# Designing an antibody Fv against an HPt domain-containing protein

Target, an HPt domain-containing protein from *Malikia granosa*: MEGRAMLQQYLASPGPHSLDAAPSASRQPAGLDGLVMNIVHGVAVCGDENAYRRILHQFLERYRAGVAEWRSAPADRGLVLDLAHQLKSVASYLGLERLAATAHEVDDPDASLEQIELAWQRLQATMTEALAAIAAFLSPPPGDSPG

Starting Fv, with chains H: and L: numbered sequentially (target residues carry no prefix): VH: EVQLVESGGGLIQPGGSLRLSCAASGLTLKYSQMSWVRQAPGKGLEWVSVIAYAGLTNYADSVKGRFTISRDNSKNTLYLQMNSLRAEDTAVYYCARFGRTDHSWGQGTLVTVSS VL: DIQMTQSPSSLSASVGDRVTITCQASQDIGDDLNWYQQKPGKAPKLLIYDATRLQTGVPSRFSGSGSGTDFTFTISSLQPEDIATYYCQQDKIIPLTFGQGTRLEIK

Backbone model:
């Protein structure tokens, strides 16, 4: 499967400046006002819908496994901050605005362990939401032939 | 304590290949955002490549298609495979961990590409 | 790519002087800016992360300020051991670009 290579190619390209021109999801991440999945942004950044779908497929596979591992991470504050910071960047780039917003809440070097644990729960909720939306987007419409 | 130790640099002719290694201790590579950064003699720092959580990678345009970053989590070792080397790839290559609140750098390994 | 422009490219100052280096990002990077010190023949050393936060073990004469696109690095009272090249780096969006560097010398 070449999905990792395609994501690498996507991430290796200087994106179209749409990530830069499209402001990050709302400046109020705690309100969760952003889109679960900004498809217009994601398609523009990736060049076309097929490229976006391939990268989303790899994101889904990689982060679904990672969510299970993350359940034990809150005791390791440094690890949680590292993962949230990385996720904030990737989610923003792919148009996963609500996920990026909750990753931003976790990505706070001043937060206490208790504050991080609460933000981590919200992050897990938006991750579940994003993965479900990605899975639905990748599924064929009802009645279409596979293909 | 985090330690990063690069190896594999040397003198190579244009068009040649080298593989750099970075042995890590005091951290778990699987969760780390690891980068290669290079510095040509007398020049500034240039980010080359990153491998992030779950194996997501990215490359500078100047090396895309020629260099491949990878890691072996069981050996806690980061790699940079460099193919089709050019004179402008001559630099000290650093292995770096860019954590949220702490960064670690190796000592660097010199790659010289010259006839 | 986000372009990082440092100013000045080189600087001479006396021991005890206040030294200021600026860094401008080509787009809003929030607080995702780092400052490094690099001495000749050595790997870079992180001094400031998240624009304003002093790394553990770094003397308090070093500080950073700014957000968005305009950032400032300050040495409040220059010491002889501060001779180095200083770099800013954004870490909001890959590629994690560096400024071109500022070479600091003692008069």

All structures and binding outcomes here are computed, and none has been measured.

## Step 1: L:G30->R and L:I94->W

Seemingly, this variant's predicted affinity is far higher than the starting design's. In CDR-L3, L:I94 only grazes the target, whereas tryptophan packs against helical S89, V90 and Y93. In CDR-L1, arginine reaches H104 where glycine had no stable contact. Added packing plausibly helps, but the pose also shifts and neither edit is isolated. This becomes the baseline.

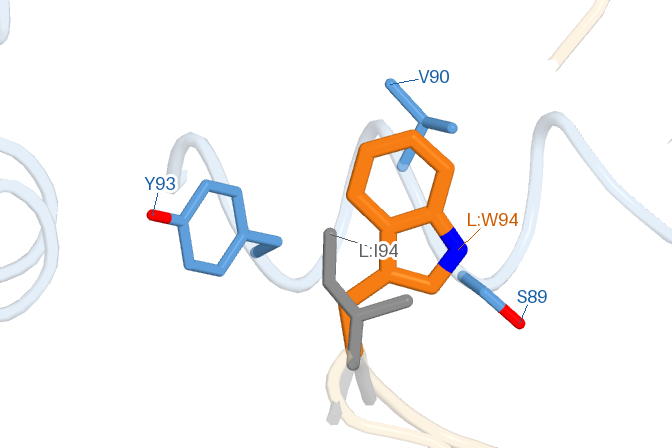
L:I94->W beside S89, V90 and Y93, with the old binder superposed on the new pose (old side chain gray, new orange, target blue). Here and below, any dashes link polar atoms that lie close in one sampled model; the discussion ignores those that don't recur across predictions.

## Step 2: L:I93->Y

Basically, this edit pushes predicted binding downward. The CDR-L3 isoleucine packs against S92 and Y93, while tyrosine keeps only S92. The H:Y31 hydrogen bond to E69 and the L:D31 salt bridge to R27 also vanish. The ring seems to fit poorly in this setting, and the baseline stays.

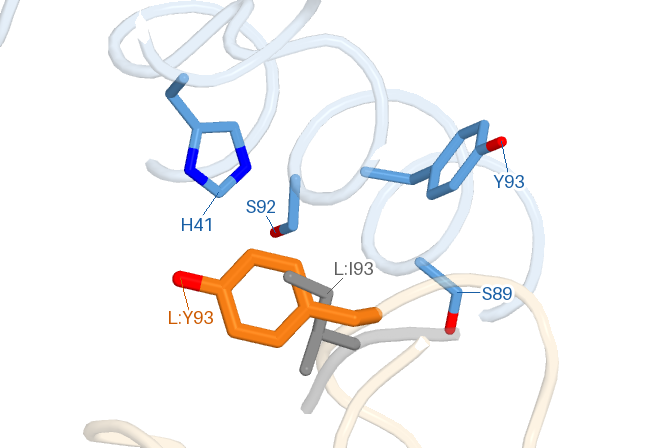
L:I93->Y with H41, S89, S92 and Y93.

## Step 3: H:K30->R and L:R53->K

For these edits, the predicted binding call is unchanged from the baseline. In CDR-H1, H:R30 loses lysine's salt bridge to E69. In CDR-L2, L:K53 keeps the bridges to D108 and D110, shedding both a hydrogen bond to the A25 backbone and an unfavorable approach to R27. Either cation appears to suit this acidic patch. Neither edit is kept.

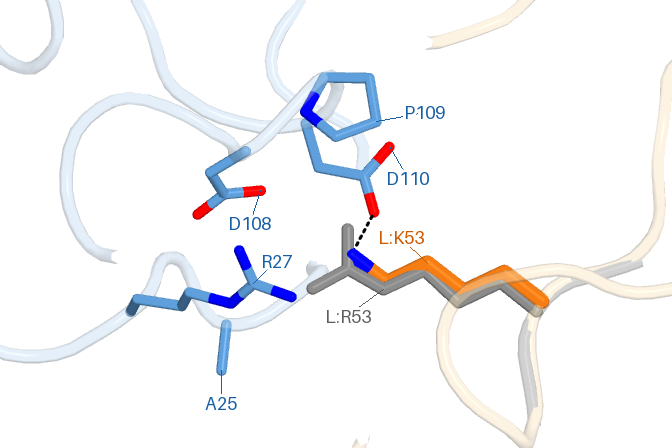
L:R53->K with A25, R27, D108, P109 and D110.

## Step 4: H:L56->A

The H:L56->A variant's predicted affinity appears far below the baseline's. This CDR-H2 leucine packs against helical I55 and F59, and with alanine the complex can no longer be modelled reliably. A methyl group is probably too short to replace that hydrophobic anchor. Leucine stays.

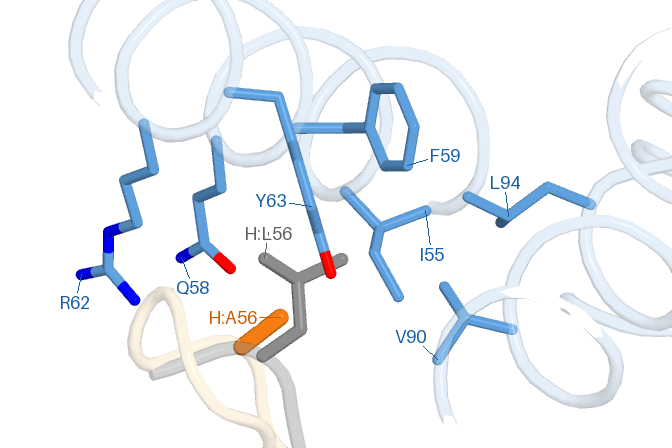
H:L56->A superposed on the earlier pose, near I55, Q58, F59, R62 and Y63.

## Step 5: H:K30->E and H:A54->N

Together, these edits push predicted binding sharply downward. Reversing the charge at H:30 trades the E69 salt bridge for one with R62. In CDR-H2, asparagine adds Y63 to alanine's packing on R62. Elsewhere, hydrogen bonds from H:Y31 to E69 and H:R100 to H85 disappear. The contacts do not clearly explain so large a drop, and both edits are discarded.

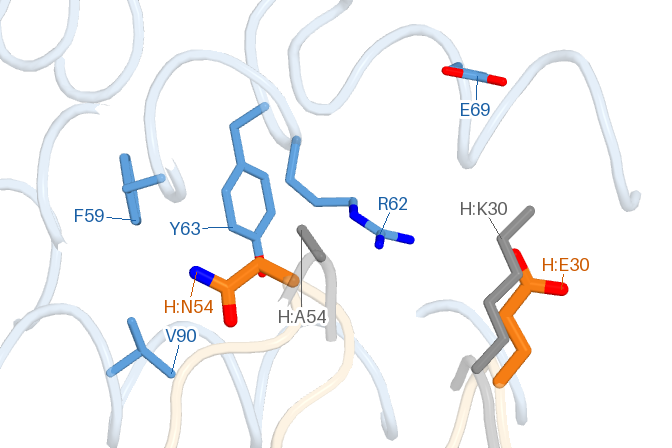
H:A54->N and H:K30->E with F59, R62, Y63, E69 and V90.

## Step 6: H:A52->D and L:P95->I

With this pair, the predicted binding call improves on the baseline. H:A52 in CDR-H2 merely brushes Q86 and V90, while aspartate hydrogen-bonds to Y63. L:P95 in CDR-L3 has no lasting contact, while isoleucine packs against Y93, which also gains a hydrogen bond from H:N58. Engaging these target tyrosines may outweigh the loss of the H:Y31–E69 and L:D31–R27 links. Both edits carry forward.

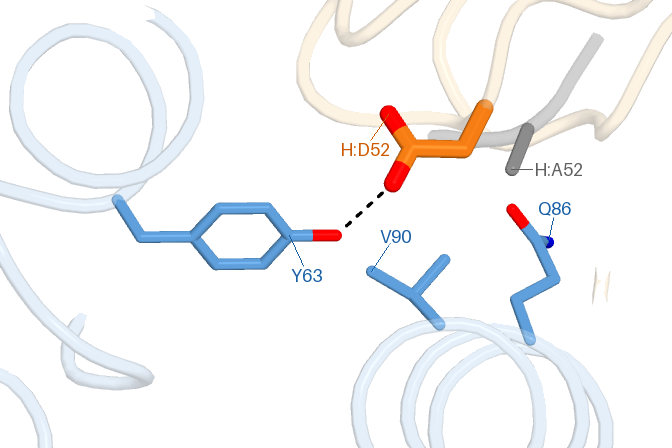
H:A52->D with Y63, Q86 and V90.

## Step 7: H:L56->P

Seemingly, the proline variant's predicted affinity is far lower than the baseline's. Leucine here packs against Q58 and F59, but proline only skims Q58 and V90. Packing by H:Y53, L:R30 and L:I93 also recedes. As with alanine, lost hydrophobic reach is the likely cause, and proline may additionally distort the loop. The edit is dropped.

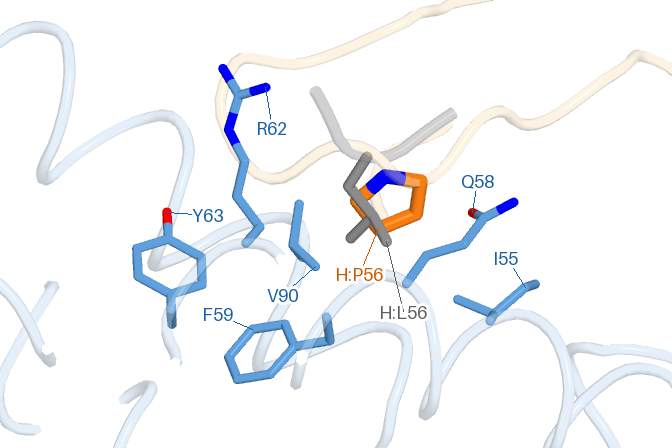
H:L56->P among I55, Q58, F59, R62, Y63 and V90.

## Step 8: H:S32->D and L:R30->K

Basically, these edits leave predicted binding where it is. Serine and aspartate at H:32 in CDR-H1 both scarcely reach Q86. L:K30 gives up arginine's packing on H104 but also escapes the like charge of K88, so the effects may cancel. The baseline stands.

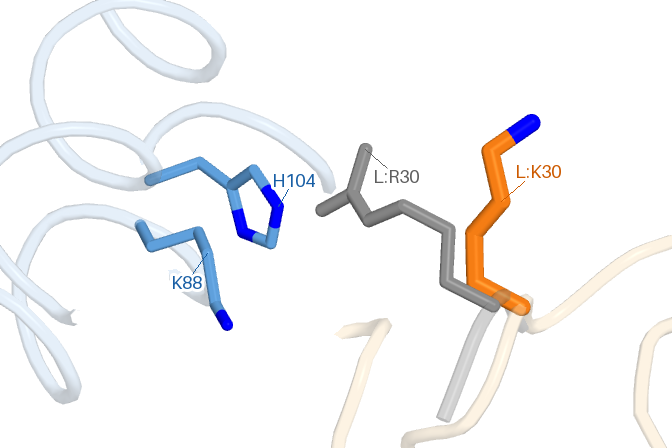
L:R30->K with K88 and H104.

## Step 9: L:I93->Y

For L:I93->Y, the predicted binding call is improved over the baseline. Tyrosine retains isoleucine's packing on S92 and Y93 and extends to H41, while H:L56 gains R62. The same edit hurt in step 2, before H:D52 and L:I95 were present, so those residues may let the ring settle differently. A rejected edit can succeed in a new background. This is the new baseline.

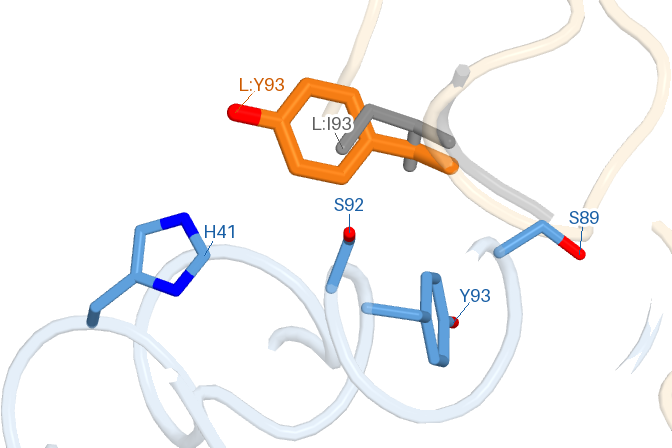
L:I93->Y with H41, S89, S92 and Y93.

## Step 10: H:Y31->H and H:Y53->F

This variant's predicted affinity seems about the same as the baseline's. In CDR-H1, histidine keeps L79 and exchanges A73 and P74 for W70. In CDR-H2, phenylalanine loses its hydrogen bond and packing with W70, keeps Y63, L83 and Q86, and adds L87. Both positions retain backbone hydrogen bonds to Q86, suggesting that rings and backbone matter more than the hydroxyls. Neither edit is adopted.

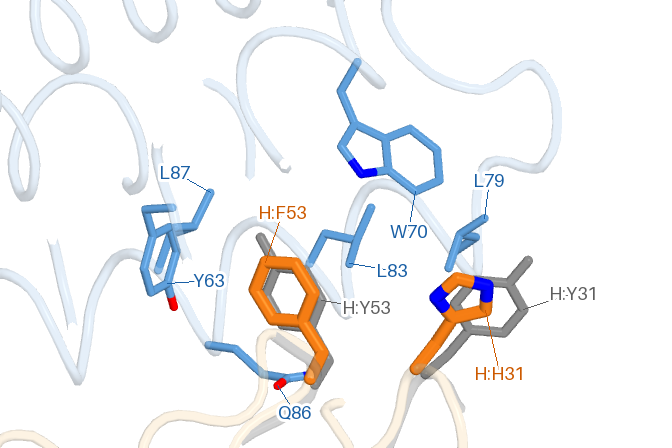
H:Y53->F and H:Y31->H, with the old binder superposed on the new pose, near Y63, W70, L79, L83 and Q86.

## Step 11: H:D52->G and H:G99->D

In effect, these edits do not move predicted binding. Glycine at H:52 forfeits the Y63 hydrogen bond. In CDR-H3, H:G99 hardly meets D82, whereas aspartate packs on D82 and Q86 and hydrogen-bonds to Q86, at the price of adjacent negative charges. H:T101 gains hydrogen bonds while H:Y53 and H:T57 lose some. The trades apparently balance, and the baseline remains.

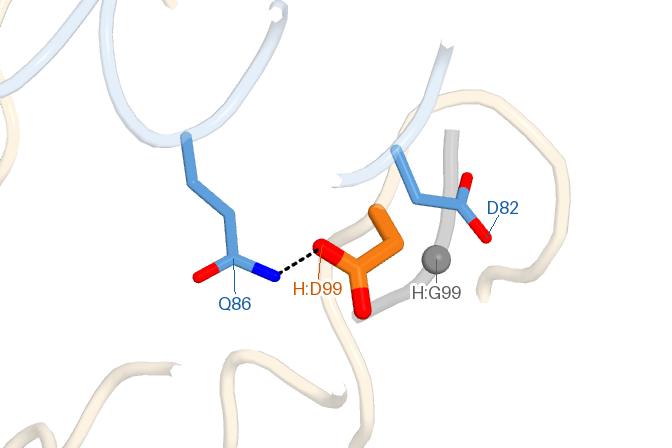
H:G99->D with D82 and Q86.

## Step 12: H:G55->D and L:Y93->S

For this pair, the predicted binding call is weakened relative to the baseline. H:55 in CDR-H2 lies at the fringe near R62 with either residue. L:S93 only grazes S89 and Y93, surrendering tyrosine's packing on H41, S92 and Y93. That loss is the likelier cause, although the aspartate may contribute. Both edits are set aside.

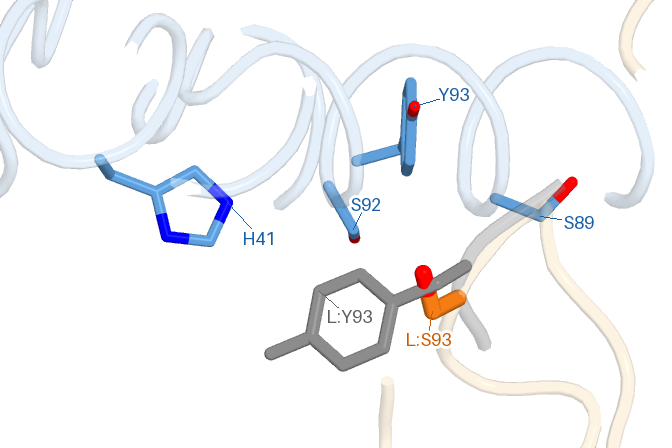
L:Y93->S with H41, S89, S92 and Y93.

## Step 13: H:S32->L and L:R30->W

Seemingly, this variant's predicted affinity is lower than the baseline's. H:L32, like serine, makes only marginal contact. L:W30 removes the repulsion with K88 and packs against K88, A100 and H104. These changes look favorable, so the contacts leave the decline unexplained. The baseline is retained.

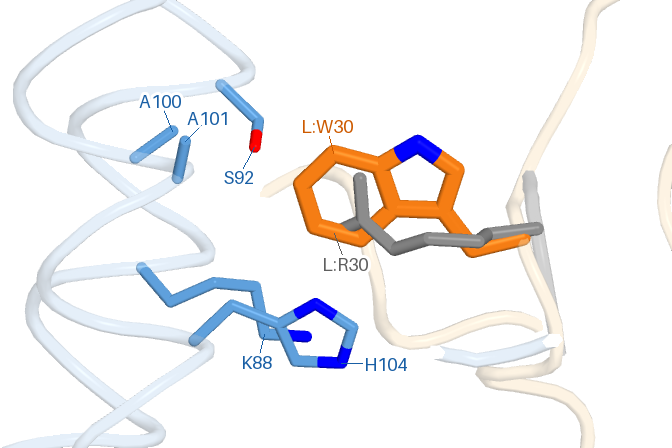
L:R30->W, with the old binder superposed on the new pose, beside K88, A100 and H104.

## Step 14: L:K92->H and L:W94->F

Basically, these CDR-L3 edits leave predicted binding level. L:H92 packs on S92 as lysine does. L:F94 loses tryptophan's packing on S89 but preserves the backbone hydrogen bond to it and the packing on V90 and Y93. A smaller aromatic ring appears sufficient here. Neither edit is kept.

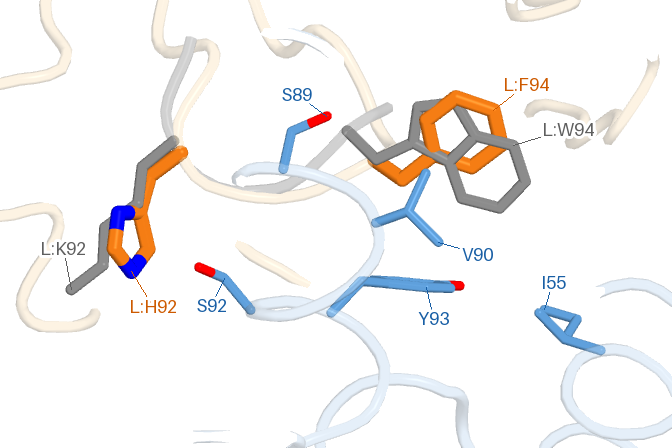
L:W94->F and L:K92->H with I55, S89, V90, S92 and Y93.

## The resulting design

The best design comes from step 9 and is predicted to bind far better than the start. It carries H:A52->D, L:G30->R, L:I93->Y, L:I94->W and L:P95->I.

Final sequence: VH: EVQLVESGGGLIQPGGSLRLSCAASGLTLKYSQMSWVRQAPGKGLEWVSVIDYAGLTNYADSVKGRFTISRDNSKNTLYLQMNSLRAEDTAVYYCARFGRTDHSWGQGTLVTVSS VL: DIQMTQSPSSLSASVGDRVTITCQASQDIRDDLNWYQQKPGKAPKLLIYDATRLQTGVPSRFSGSGSGTDFTFTISSLQPEDIATYYCQQDKYWILTFGQGTRLEIK

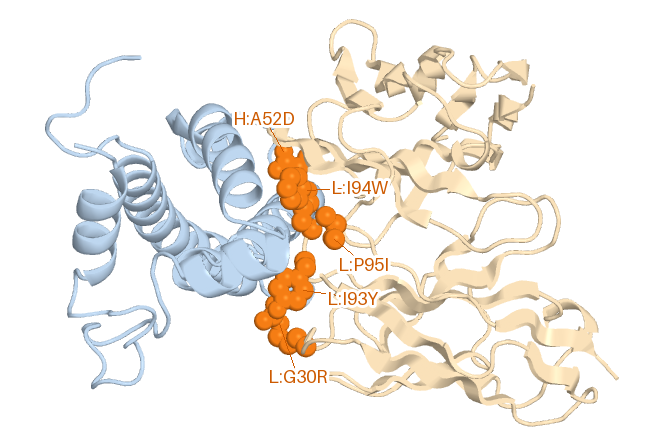
The final complex, with the target pale blue, the binder pale orange and the changed side chains as orange spheres.

## What this target wants

The predictions favor broad packing on the target's helices. H:56 needs a hydrophobe with leucine's reach toward F59. H:53 suits an aromatic ring against Y63 and L83, and H:31 a ring near L79, both with backbone hydrogen bonds to Q86. In CDR-L3, an aromatic L:94 covers V90 and Y93. Tyrosine at L:93 reaches H41 and is favored only once H:D52 and L:I95 are in place.

Complementary charges complete the modelled interface: H:R97 with D82, H:R100 with D107, L:D32 with K88, and a cation at L:53 with D110. Only the last of these positions was varied.

The predictions argue most clearly against alanine or proline at H:56. They also disfavor the pairs H:E30 with H:N54, H:D55 with L:S93, and H:L32 with L:W30, though no single edit in them can be blamed.